Nanobody design against a Streptococcus DUF1722 protein

The target was a DUF1722 domain-containing protein from Streptococcus, possibly a single domain of it. The site lay on its helices, a surface of mixed aromatic, aliphatic and polar side chains.

Target sequence: MVEKSIKKQAEELWARYKYEVLSQSPKIYLEIRQYLKSDVVDLSEVHRLIEQARGMEENRQYVYTAMQHMWGYFKKVARPEEKRDFLFRLEQYAAGSVDKGTLIKALQDLLKHYPNTYLSNTSILKEDDE

Starting nanobody (VHH): DVQLQESGGGSVQAGGSLTLSCTASGLTGIPLSSGWYRQAPGKERELIATIYRLGTITYKDSVQGRFIITRDNTGDNTKSTVTLQMNRLKPEDTAVYYCNTNEPDTLKETWGQGTRVTVSS

Predicted complex (target, then binder):
Amino acid sequence: MVEKSIKKQAEELWARYKYEVLSQSPKIYLEIRQYLKSDVVDLSEVHRLIEQARGMEENRQYVYTAMQHMWGYFKKVARPEEKRDFLFRLEQYAAGSVDKGTLIKALQDLLKHYPNTYLSNTSILKEDDE
Amino acid sequence: DVQLQESGGGSVQAGGSLTLSCTASGLTGIPLSSGWYRQAPGKERELIATIYRLGTITYKDSVQGRFIITRDNTGDNTKSTVTLQMNRLKPEDTAVYYCNTNEPDTLKETWGQGTRVTVSS
Repeated sequence: MVEKSIKKQAEELWARYKYEVLSQSPKIYLEIRQYLKSDVVDLSEVHRLIEQARGMEENRQYVYTAMQHMWGYFKKVARPEEKRDFLFRLEQYAAGSVDKGTLIKALQDLLKHYPNTYLSNTSILKEDDE
Repeated sequence: DVQLQESGGGSVQAGGSLTLSCTASGLTGIPLSSGWYRQAPGKERELIATIYRLGTITYKDSVQGRFIITRDNTGDNTKSTVTLQMNRLKPEDTAVYYCNTNEPDTLKETWGQGTRVTVSS
């Protein structure tokens, strides 16, 4: 058996939460990335930074950025109509016509049609009520 | 790397106008968004105007109708100038104004250094 180091556990925690953090705070996103460059890390510090970002008030600019980056996983496989629909929803979100949940739902639907192991495990898309 | 240069701050009497400019260089494409924030003494930084890549523009209610954000990109999209035309300025518009830019490919947010605007009665 191979013992999983604290660093490895922290990197796995980070991989799960990185897009949720990015959607709340690009500053904290970069802070965690820099922290994880160390050989020795404290798992509770990564948790603290994630929770700090999760407690922040919604910023439409940051949400828009994170959603577009997750959309990047689908750009090469999505049909033209799916691309048009997602980009339209992004602009609706920017204008205040739809909420963040609309974008999350759109990405979840894309993930059903075009499975991606990395995105299947990301926290921002896993808040499934069912 | 993206670098931002802000200019156009200064002092003006109430009712006057100022134009702020923010030039981003080193871009790899049209930013996902560019925004203007401001921070008055003793207050938190607040987002007041945003222009998104596909052209959507939003304003905070307190500046709607008085401030105009525009964007001009070079043809190769390596530079972008975002301008905030501030009209009918009020003393409550006094703040340090910051621009920011969110790049499409790097997950990188870049901030300007801030430019001071003072509006006297």

Residues are numbered sequentially along each chain, without an antibody numbering scheme. All structures and binding effects here were computed, and would need confirming by experiment. Each step made replacements in the nanobody and was compared with the parent, the best design up to that point. The first parent was the starting design, which had no reliable modelled position on the target.

Step 1. Leu32→Lys in CDR1 and Pro104→Ala in CDR3 came out behind in the prediction. They put a positive charge in place of a hydrophobic side chain and removed a backbone constraint. Neither parent nor variant docked convincingly, so no contacts could explain the difference.

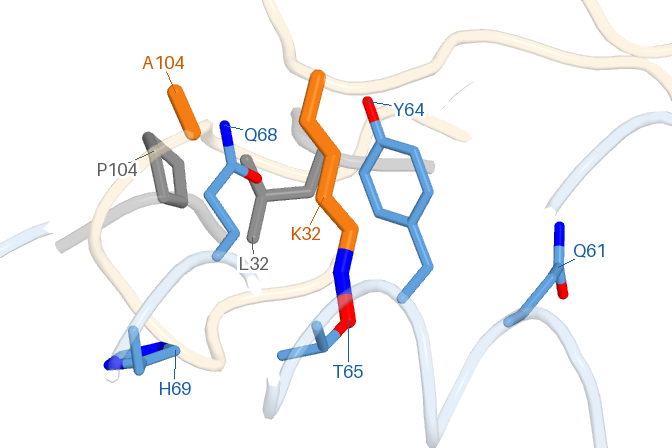
Leu32→Lys and Pro104→Ala with target Gln61, Tyr64, Thr65, Gln68 and His69; in the close-ups, old side chains are gray, new ones orange and target residues blue. Each close-up shows one of several predicted models, with close polar atoms joined by dashes; only those that persist from model to model count as bonds in the text.

Step 2. Ser34→His in CDR1, with Thr50→His and Tyr52→Met in CDR2, gave a predicted loss. Two small hydroxyl side chains became imidazole rings and an aromatic ring became a flexible chain. The nanobody's placement stayed uncertain, leaving the cause unknown.

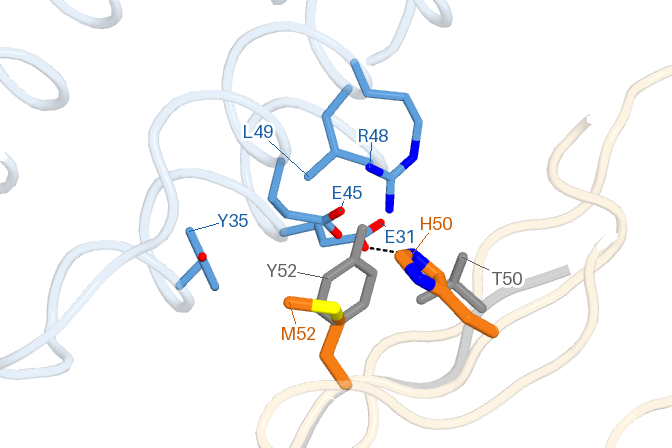
Tyr52→Met and Thr50→His with target Glu31, Tyr35, Glu45, Arg48 and Leu49, the old binder overlaid on the new pose.

Step 3. Leu32→Ile in CDR1, with Tyr52→Asn and Leu54→Ala in CDR2, was predicted to weaken binding. The set mostly stripped bulk from CDR2, and again there was no dependable interface to interpret.

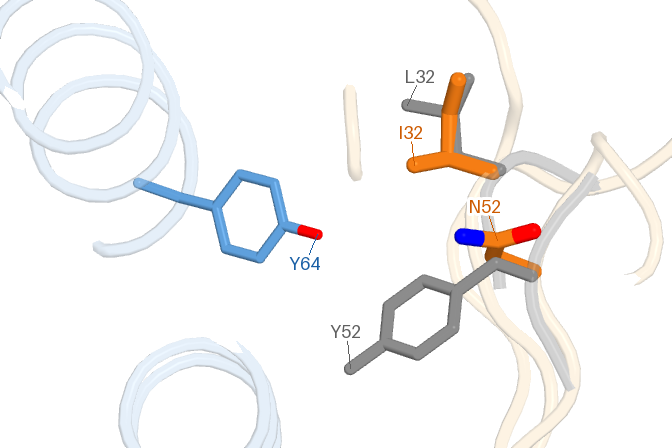
Tyr52→Asn and Leu32→Ile with target Tyr64, the old binder overlaid on the new pose.

Step 4. Arg53→Glu in CDR2 and Leu107→Glu in CDR3 fell behind the parent in the prediction. Both made the loops more negative, but without a settled binding position the loss could not be traced to charge. The starting design remained the parent.

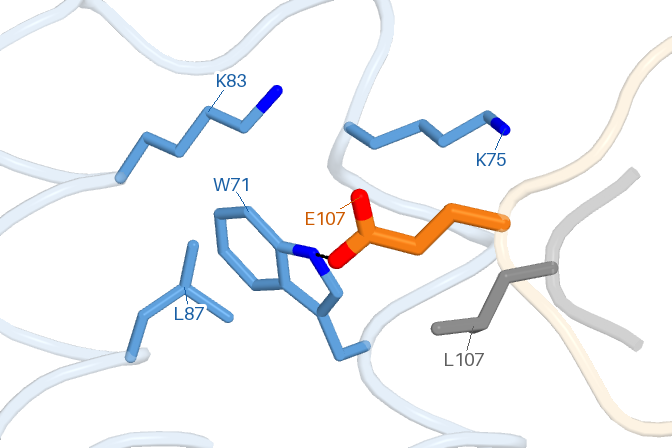
Leu107→Glu with target Trp71, Lys75, Lys83 and Leu87, the old binder overlaid on the new pose.

Step 5. Ser33→Phe in CDR1, Tyr52→Phe in CDR2 and Thr106→Ser in CDR3 produced a large predicted gain. A well-defined complex appeared, with Phe33 against the target's Gln61 and Phe52 against its Arg60, Tyr64 and Ala94. Ser106 made no lasting contact. Phenyl rings can cover the nonpolar stems of arginine and glutamine as well as other rings, which plausibly helped seat the nanobody, although no replacement was tested alone. All three were carried forward.

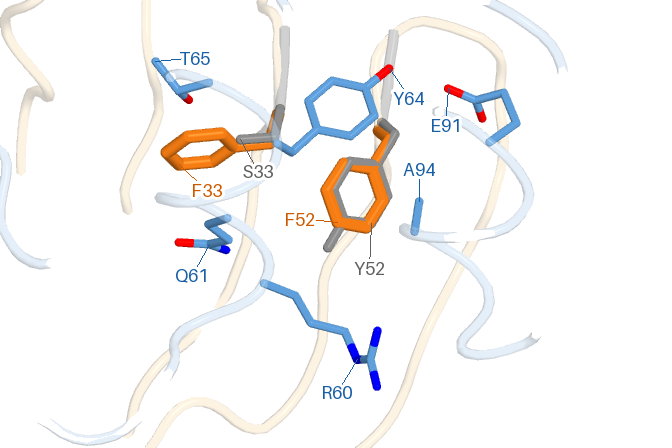
Tyr52→Phe and Ser33→Phe with target Arg60, Gln61, Tyr64, Thr65, Glu91 and Ala94.

Step 6. Phe33→Leu was predicted to weaken binding. Leucine still touched the target's Gln61 and also reached its Thr65, while the nanobody's Leu32 and Leu54 picked up target His69 and Leu87, respectively. However, hydrogen bonds disappeared from nanobody Tyr37 to target Asn59, from Asn100 to target Gln61 and from Glu109 to target Tyr62. The flat ring may have held the nanobody in a position that suited these polar pairs, so Phe33 stayed.

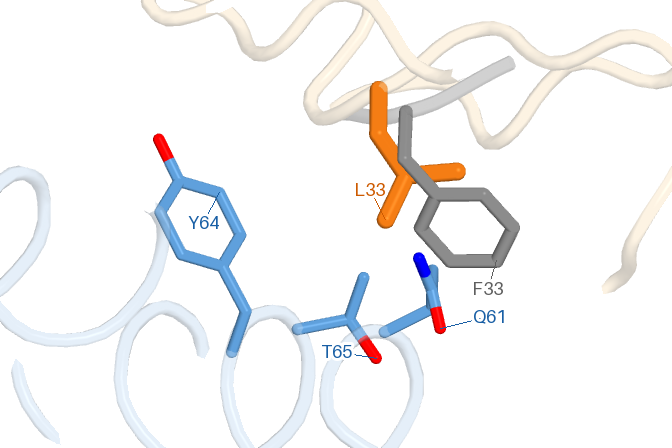
Phe33→Leu with target Gln61, Tyr64 and Thr65.

Step 7. Leu32→Tyr came out far ahead in the prediction. Tyrosine lay against the target's Thr65 and Gln68, just as leucine had, and the new contacts arose elsewhere. Phe33 reached target Tyr62, Phe52 reached target Gln61, and the backbone of Leu54 hydrogen-bonded to target Tyr64. A broad ring with a polar tip probably suited this polar patch and let CDR1 and CDR2 settle together. This variant became the parent.

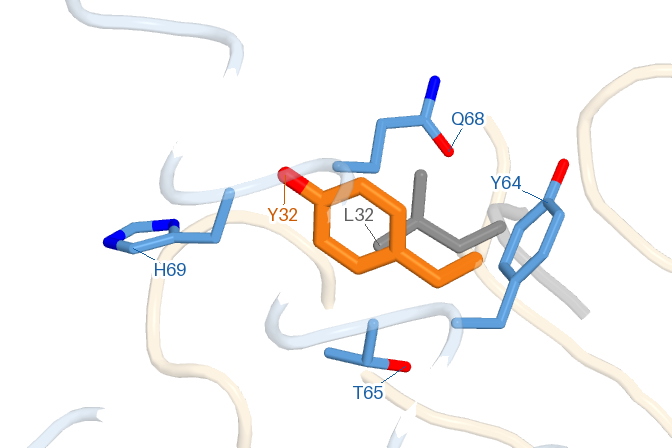
Leu32→Tyr with target Tyr64, Thr65, Gln68 and His69.

Step 8. Asn100→Asp in CDR3 caused a large predicted loss. The asparagine had hydrogen-bonded to the target's Gln61, and the variant no longer docked reliably. Aspartate has nearly the same shape, but its side chain cannot donate a hydrogen bond and its charge is costly to bury. Either could have mattered so near the middle of the interface.

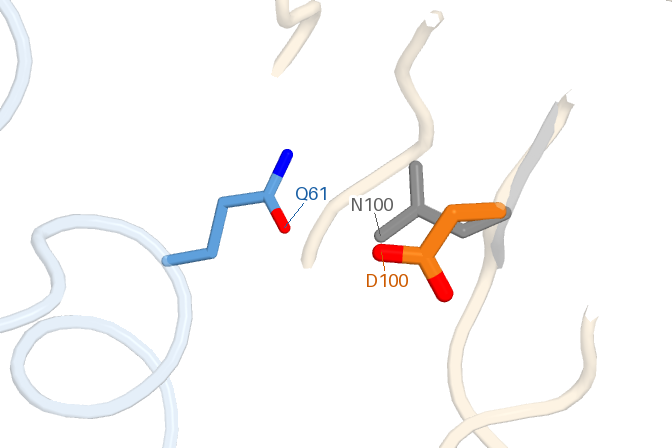
Asn100→Asp with target Gln61, the variant overlaid on the parent's pose.

Step 9. Tyr32→Asn and Phe33→Val in CDR1, with Thr58→Ser in CDR2, came out far behind in the prediction. Asn32 hydrogen-bonded to the target's Gln68 but gave up the ring's packing there and on Thr65. Val33 kept target Gln61 and exchanged Tyr62 for Tyr64, while position 58 only grazed the target in either form. Nanobody Tyr37 gained contact with target Gln61, but Phe52 lost it, and Leu54 let go of target Tyr64 and Leu87. Shrinking the CDR1 side chains appeared to unsettle CDR2 as well.

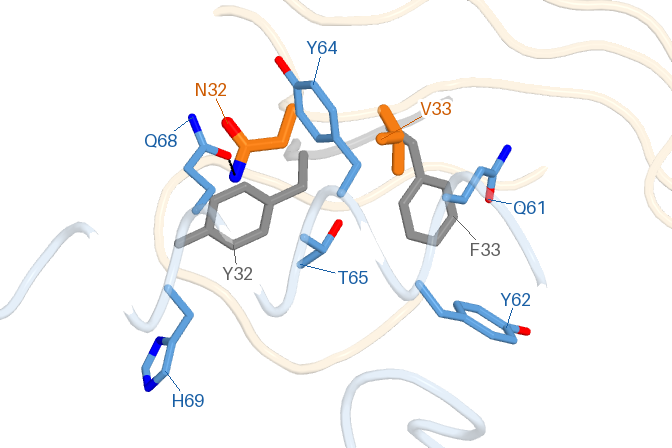
Tyr32→Asn and Phe33→Val with target Gln61, Tyr62, Tyr64, Thr65, Gln68 and His69.

Step 10. Phe52→Leu and Asn100→Ile were predicted to weaken binding greatly. In the parent, Phe52 had nestled among the target's Arg60, Gln61, Tyr64 and Ala94, and Asn100 had hydrogen-bonded to that same Gln61. The variant had no trustworthy pose. Leucine offers less flat surface and isoleucine has no polar group, so either replacement could have been responsible.

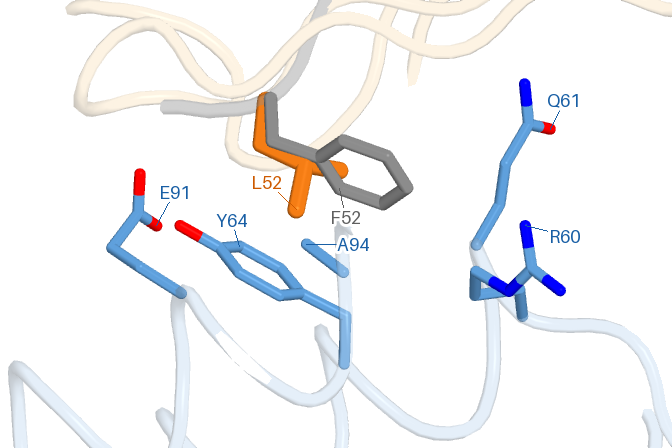
Phe52→Leu with target Arg60, Gln61, Tyr64, Glu91 and Ala94, the variant overlaid on the parent's pose.

Step 11. Phe52→Leu, this time with Leu107→Met, also gave a large predicted loss. Leu107 had rested on the target's Leu22 and Tyr29, and the variant could not be placed with confidence. Methionine is a fairly mild substitute for leucine, and Phe52→Leu was shared with step 10. The missing ring was therefore the likelier cause, though it was never isolated.

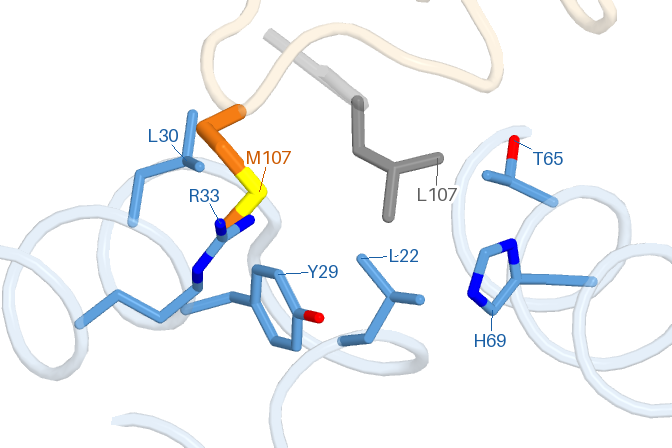
Leu107→Met with target Leu22, Tyr29, Leu30, Arg33, Thr65 and His69, the variant overlaid on the parent's pose.

Step 12. Leu54→Gly in CDR2 and Asn102→Leu in CDR3 were predicted to strengthen binding. Gly54 gave up leucine's packing on the target's Leu87 and Glu91 but kept the backbone hydrogen bond to its Tyr64. Asn102 had only brushed target Thr65, whereas Leu102 met the nonpolar ring of target Pro26. The nanobody's Tyr32 also gained packing and a hydrogen bond with target His69, and Arg53 came to lie against target Tyr64. A more pliable CDR2, a new hydrophobic contact or both may have improved the fit. Both replacements entered the parent.

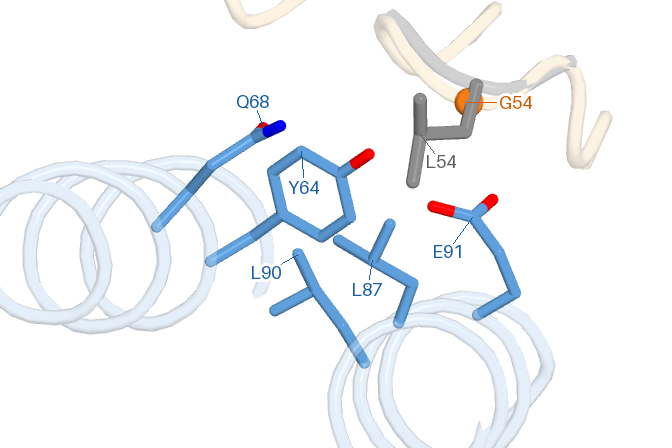
Leu54→Gly with target Tyr64, Gln68, Leu87, Leu90 and Glu91.

Step 13. Tyr32→Lys, Phe33→Ser and Glu109→Val in CDR3 fell far behind in the prediction. The parent's CDR1 rings had covered the target helix from Gln61 to His69, and Glu109 had both hydrogen-bonded to and packed against the target's Tyr62. With all these side chains changed, no credible complex formed, and the loss could not be pinned on any one of them.

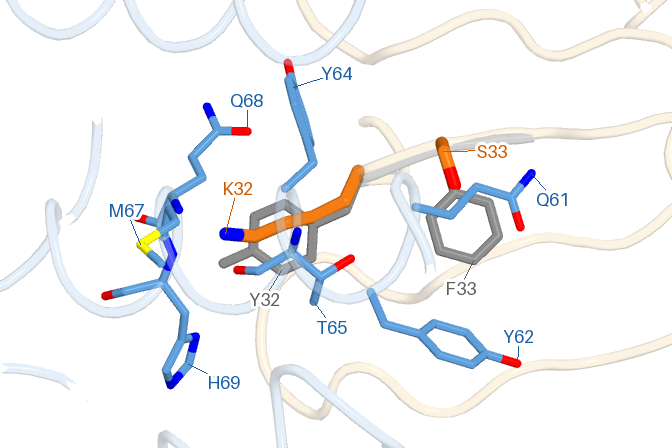
Tyr32→Lys and Phe33→Ser with target Gln61, Tyr62, Tyr64, Thr65, Met67, Gln68 and His69, the variant overlaid on the parent's pose.

Step 14. Tyr32→Ala, Phe33→Ser and Glu109→Ser gave a predicted loss. Ala32 retained only the target's Thr65. Ser33 touched and hydrogen-bonded to target Gln61, but the bond from nanobody Thr50 to that residue vanished, and neither serine held target Tyr62. CDR3 made some new contacts, with Leu102 on target Thr65 and the Pro104 backbone bonding to target His69. The pose survived, unlike in step 13, perhaps because alanine and serine were easier to accommodate than lysine and valine.

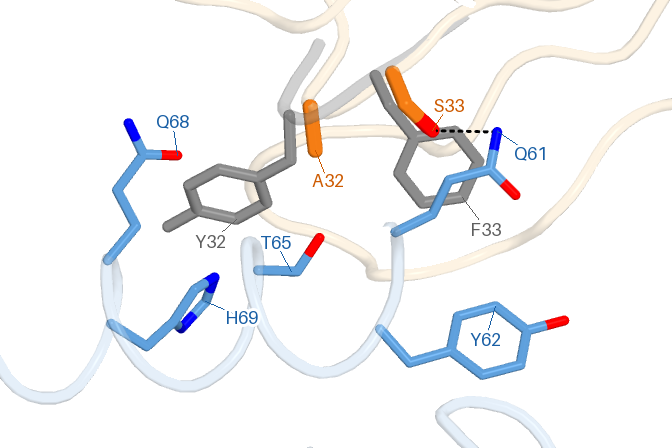
Tyr32→Ala and Phe33→Ser with target Gln61, Tyr62, Thr65, Gln68 and His69.

Step 15. Thr56→Ile in CDR2, with Pro104→Phe and Lys108→Thr in CDR3, came out behind in the prediction. Thr56 had hydrogen-bonded to the target's Glu91 through both backbone and side chain while touching its Ala94 and Ala95. Ile56 merely leaned on target Tyr64 and Glu91. Positions 104 and 108 had little contact before or after. Nanobody Tyr37, Leu47 and Thr58 gained contacts, while Tyr32, Phe52 and Arg53 lost some packing. Depriving the target's carboxylate of its hydrogen-bond partners seemed the likeliest cost.

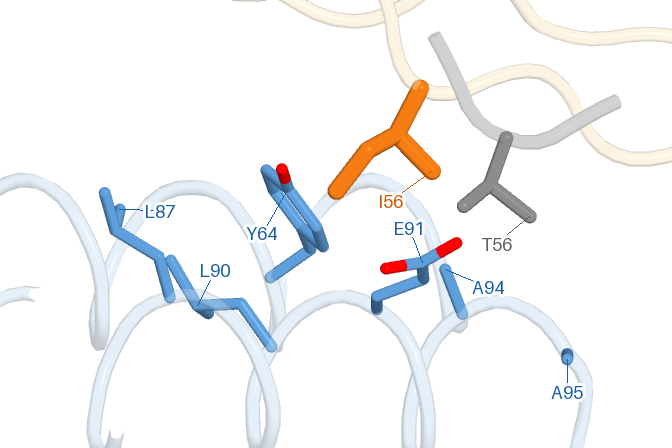
Thr56→Ile with target Tyr64, Leu87, Leu90, Glu91, Ala94 and Ala95.

Step 16. Phe33→Gln and Lys108→Arg were predicted to weaken binding. Gln33 stayed on the target's Gln61 and hydrogen-bonded to its Thr65, but no longer reached its Tyr62. Arg108 made firmer contact with target Leu30, and Leu102 extended to target Tyr62 and Thr65. These additions apparently did not make up for the ring at position 33.

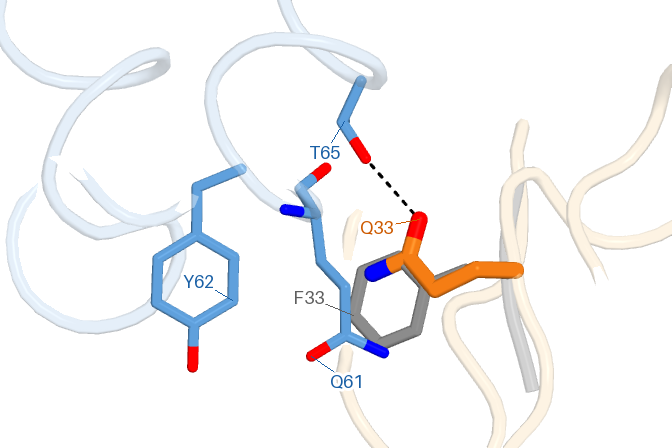
Phe33→Gln with target Gln61, Tyr62 and Thr65.

Step 17. Phe33→Leu, Gly55→Arg in CDR2 and Glu109→Asn led to a predicted loss. Leu33 kept only the target's Gln61 and Asn109 scarcely reached its Tyr62, so both of the parent's holds on that tyrosine slackened. Arg55, like the glycine, only skimmed target Glu91 and formed no salt bridge. Nanobody Arg53 shifted from target Tyr64 to Gln68, and Leu102 and Lys108 gained packing on target Thr65 and Leu30. The result agreed with step 6, though the other replacements may have contributed.

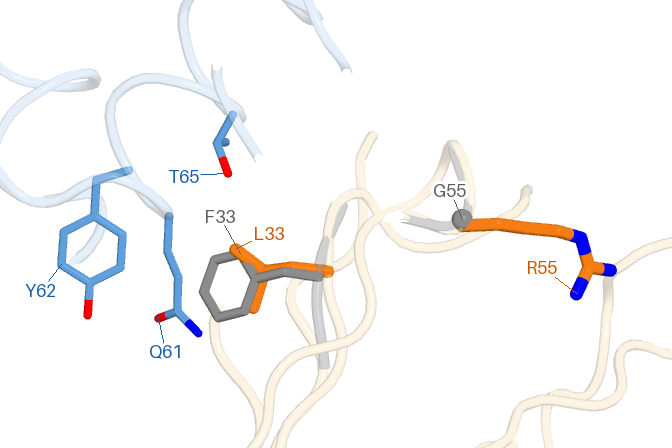
Phe33→Leu and Gly55→Arg with target Gln61, Tyr62 and Thr65.

Step 18. Glu109→Trp alone brought a large predicted loss. Tryptophan still lay against the target's Tyr62, but the hydrogen bond was gone. Nanobody Arg53 also left target Tyr64, while Leu102 gained target Thr65. A carboxylate is a good acceptor for a tyrosine hydroxyl, and a bulky indole seemingly could not replace it through packing.

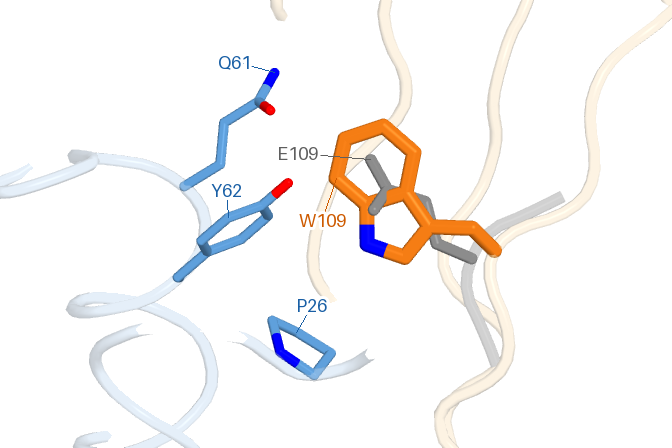
Glu109→Trp with target Pro26, Gln61 and Tyr62.

The best design overall came from step 12 and carried Leu32→Tyr, Ser33→Phe, Tyr52→Phe, Leu54→Gly, Asn102→Leu and Thr106→Ser. It came out far ahead of the start in the prediction, with a confidently modelled interface.

Final sequence: DVQLQESGGGSVQAGGSLTLSCTASGLTGIPYFSGWYRQAPGKERELIATIFRGGTITYKDSVQGRFIITRDNTGDNTKSTVTLQMNRLKPEDTAVYYCNTLEPDSLKETWGQGTRVTVSS

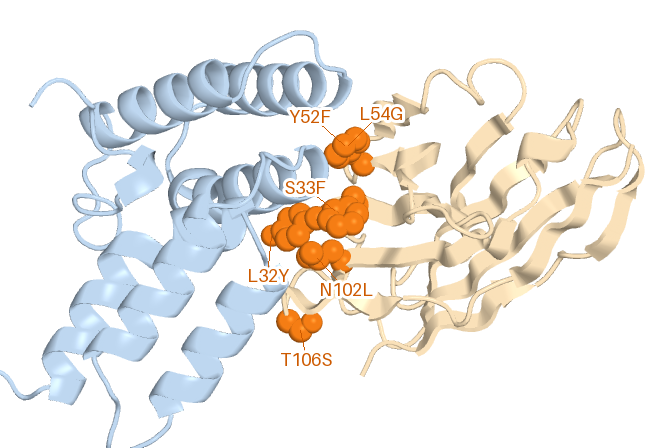
The whole final complex, with the target pale blue, the binder pale orange and side chains that differ from the start as orange spheres.

For this target, the predictions favored aromatic side chains along the helix running from Arg60 to His69. Nanobody Tyr32 covered target Thr65, Gln68 and His69, Phe33 covered target Gln61 and Tyr62, and Phe52 sat among target Arg60, Gln61, Tyr64 and Ala94. Single replacements supported the rings at 32 and 33, while the evidence at 52 came from combinations.

Around those rings, the models favored matched polar partners: nanobody Glu109 for target Tyr62, Thr56 for target Glu91, and Tyr37 in the framework and Thr50 for target Gln61. Position 54 bonded to target Tyr64 through its backbone, so glycine sufficed, and the neighboring Arg53 packed on the same ring. In CDR3, leucines suited the more hydrophobic edge, with Leu102 on target Pro26 and Leu107 on target Leu22, Tyr29 and His69.

The predictions argued against smaller or non-aromatic side chains at nanobody positions 32, 33 and 52, against aspartate in place of Asn100, and against trading the hydrogen bonds of Glu109, and probably Thr56, for hydrophobic bulk. Extra contacts elsewhere did not make up for such changes.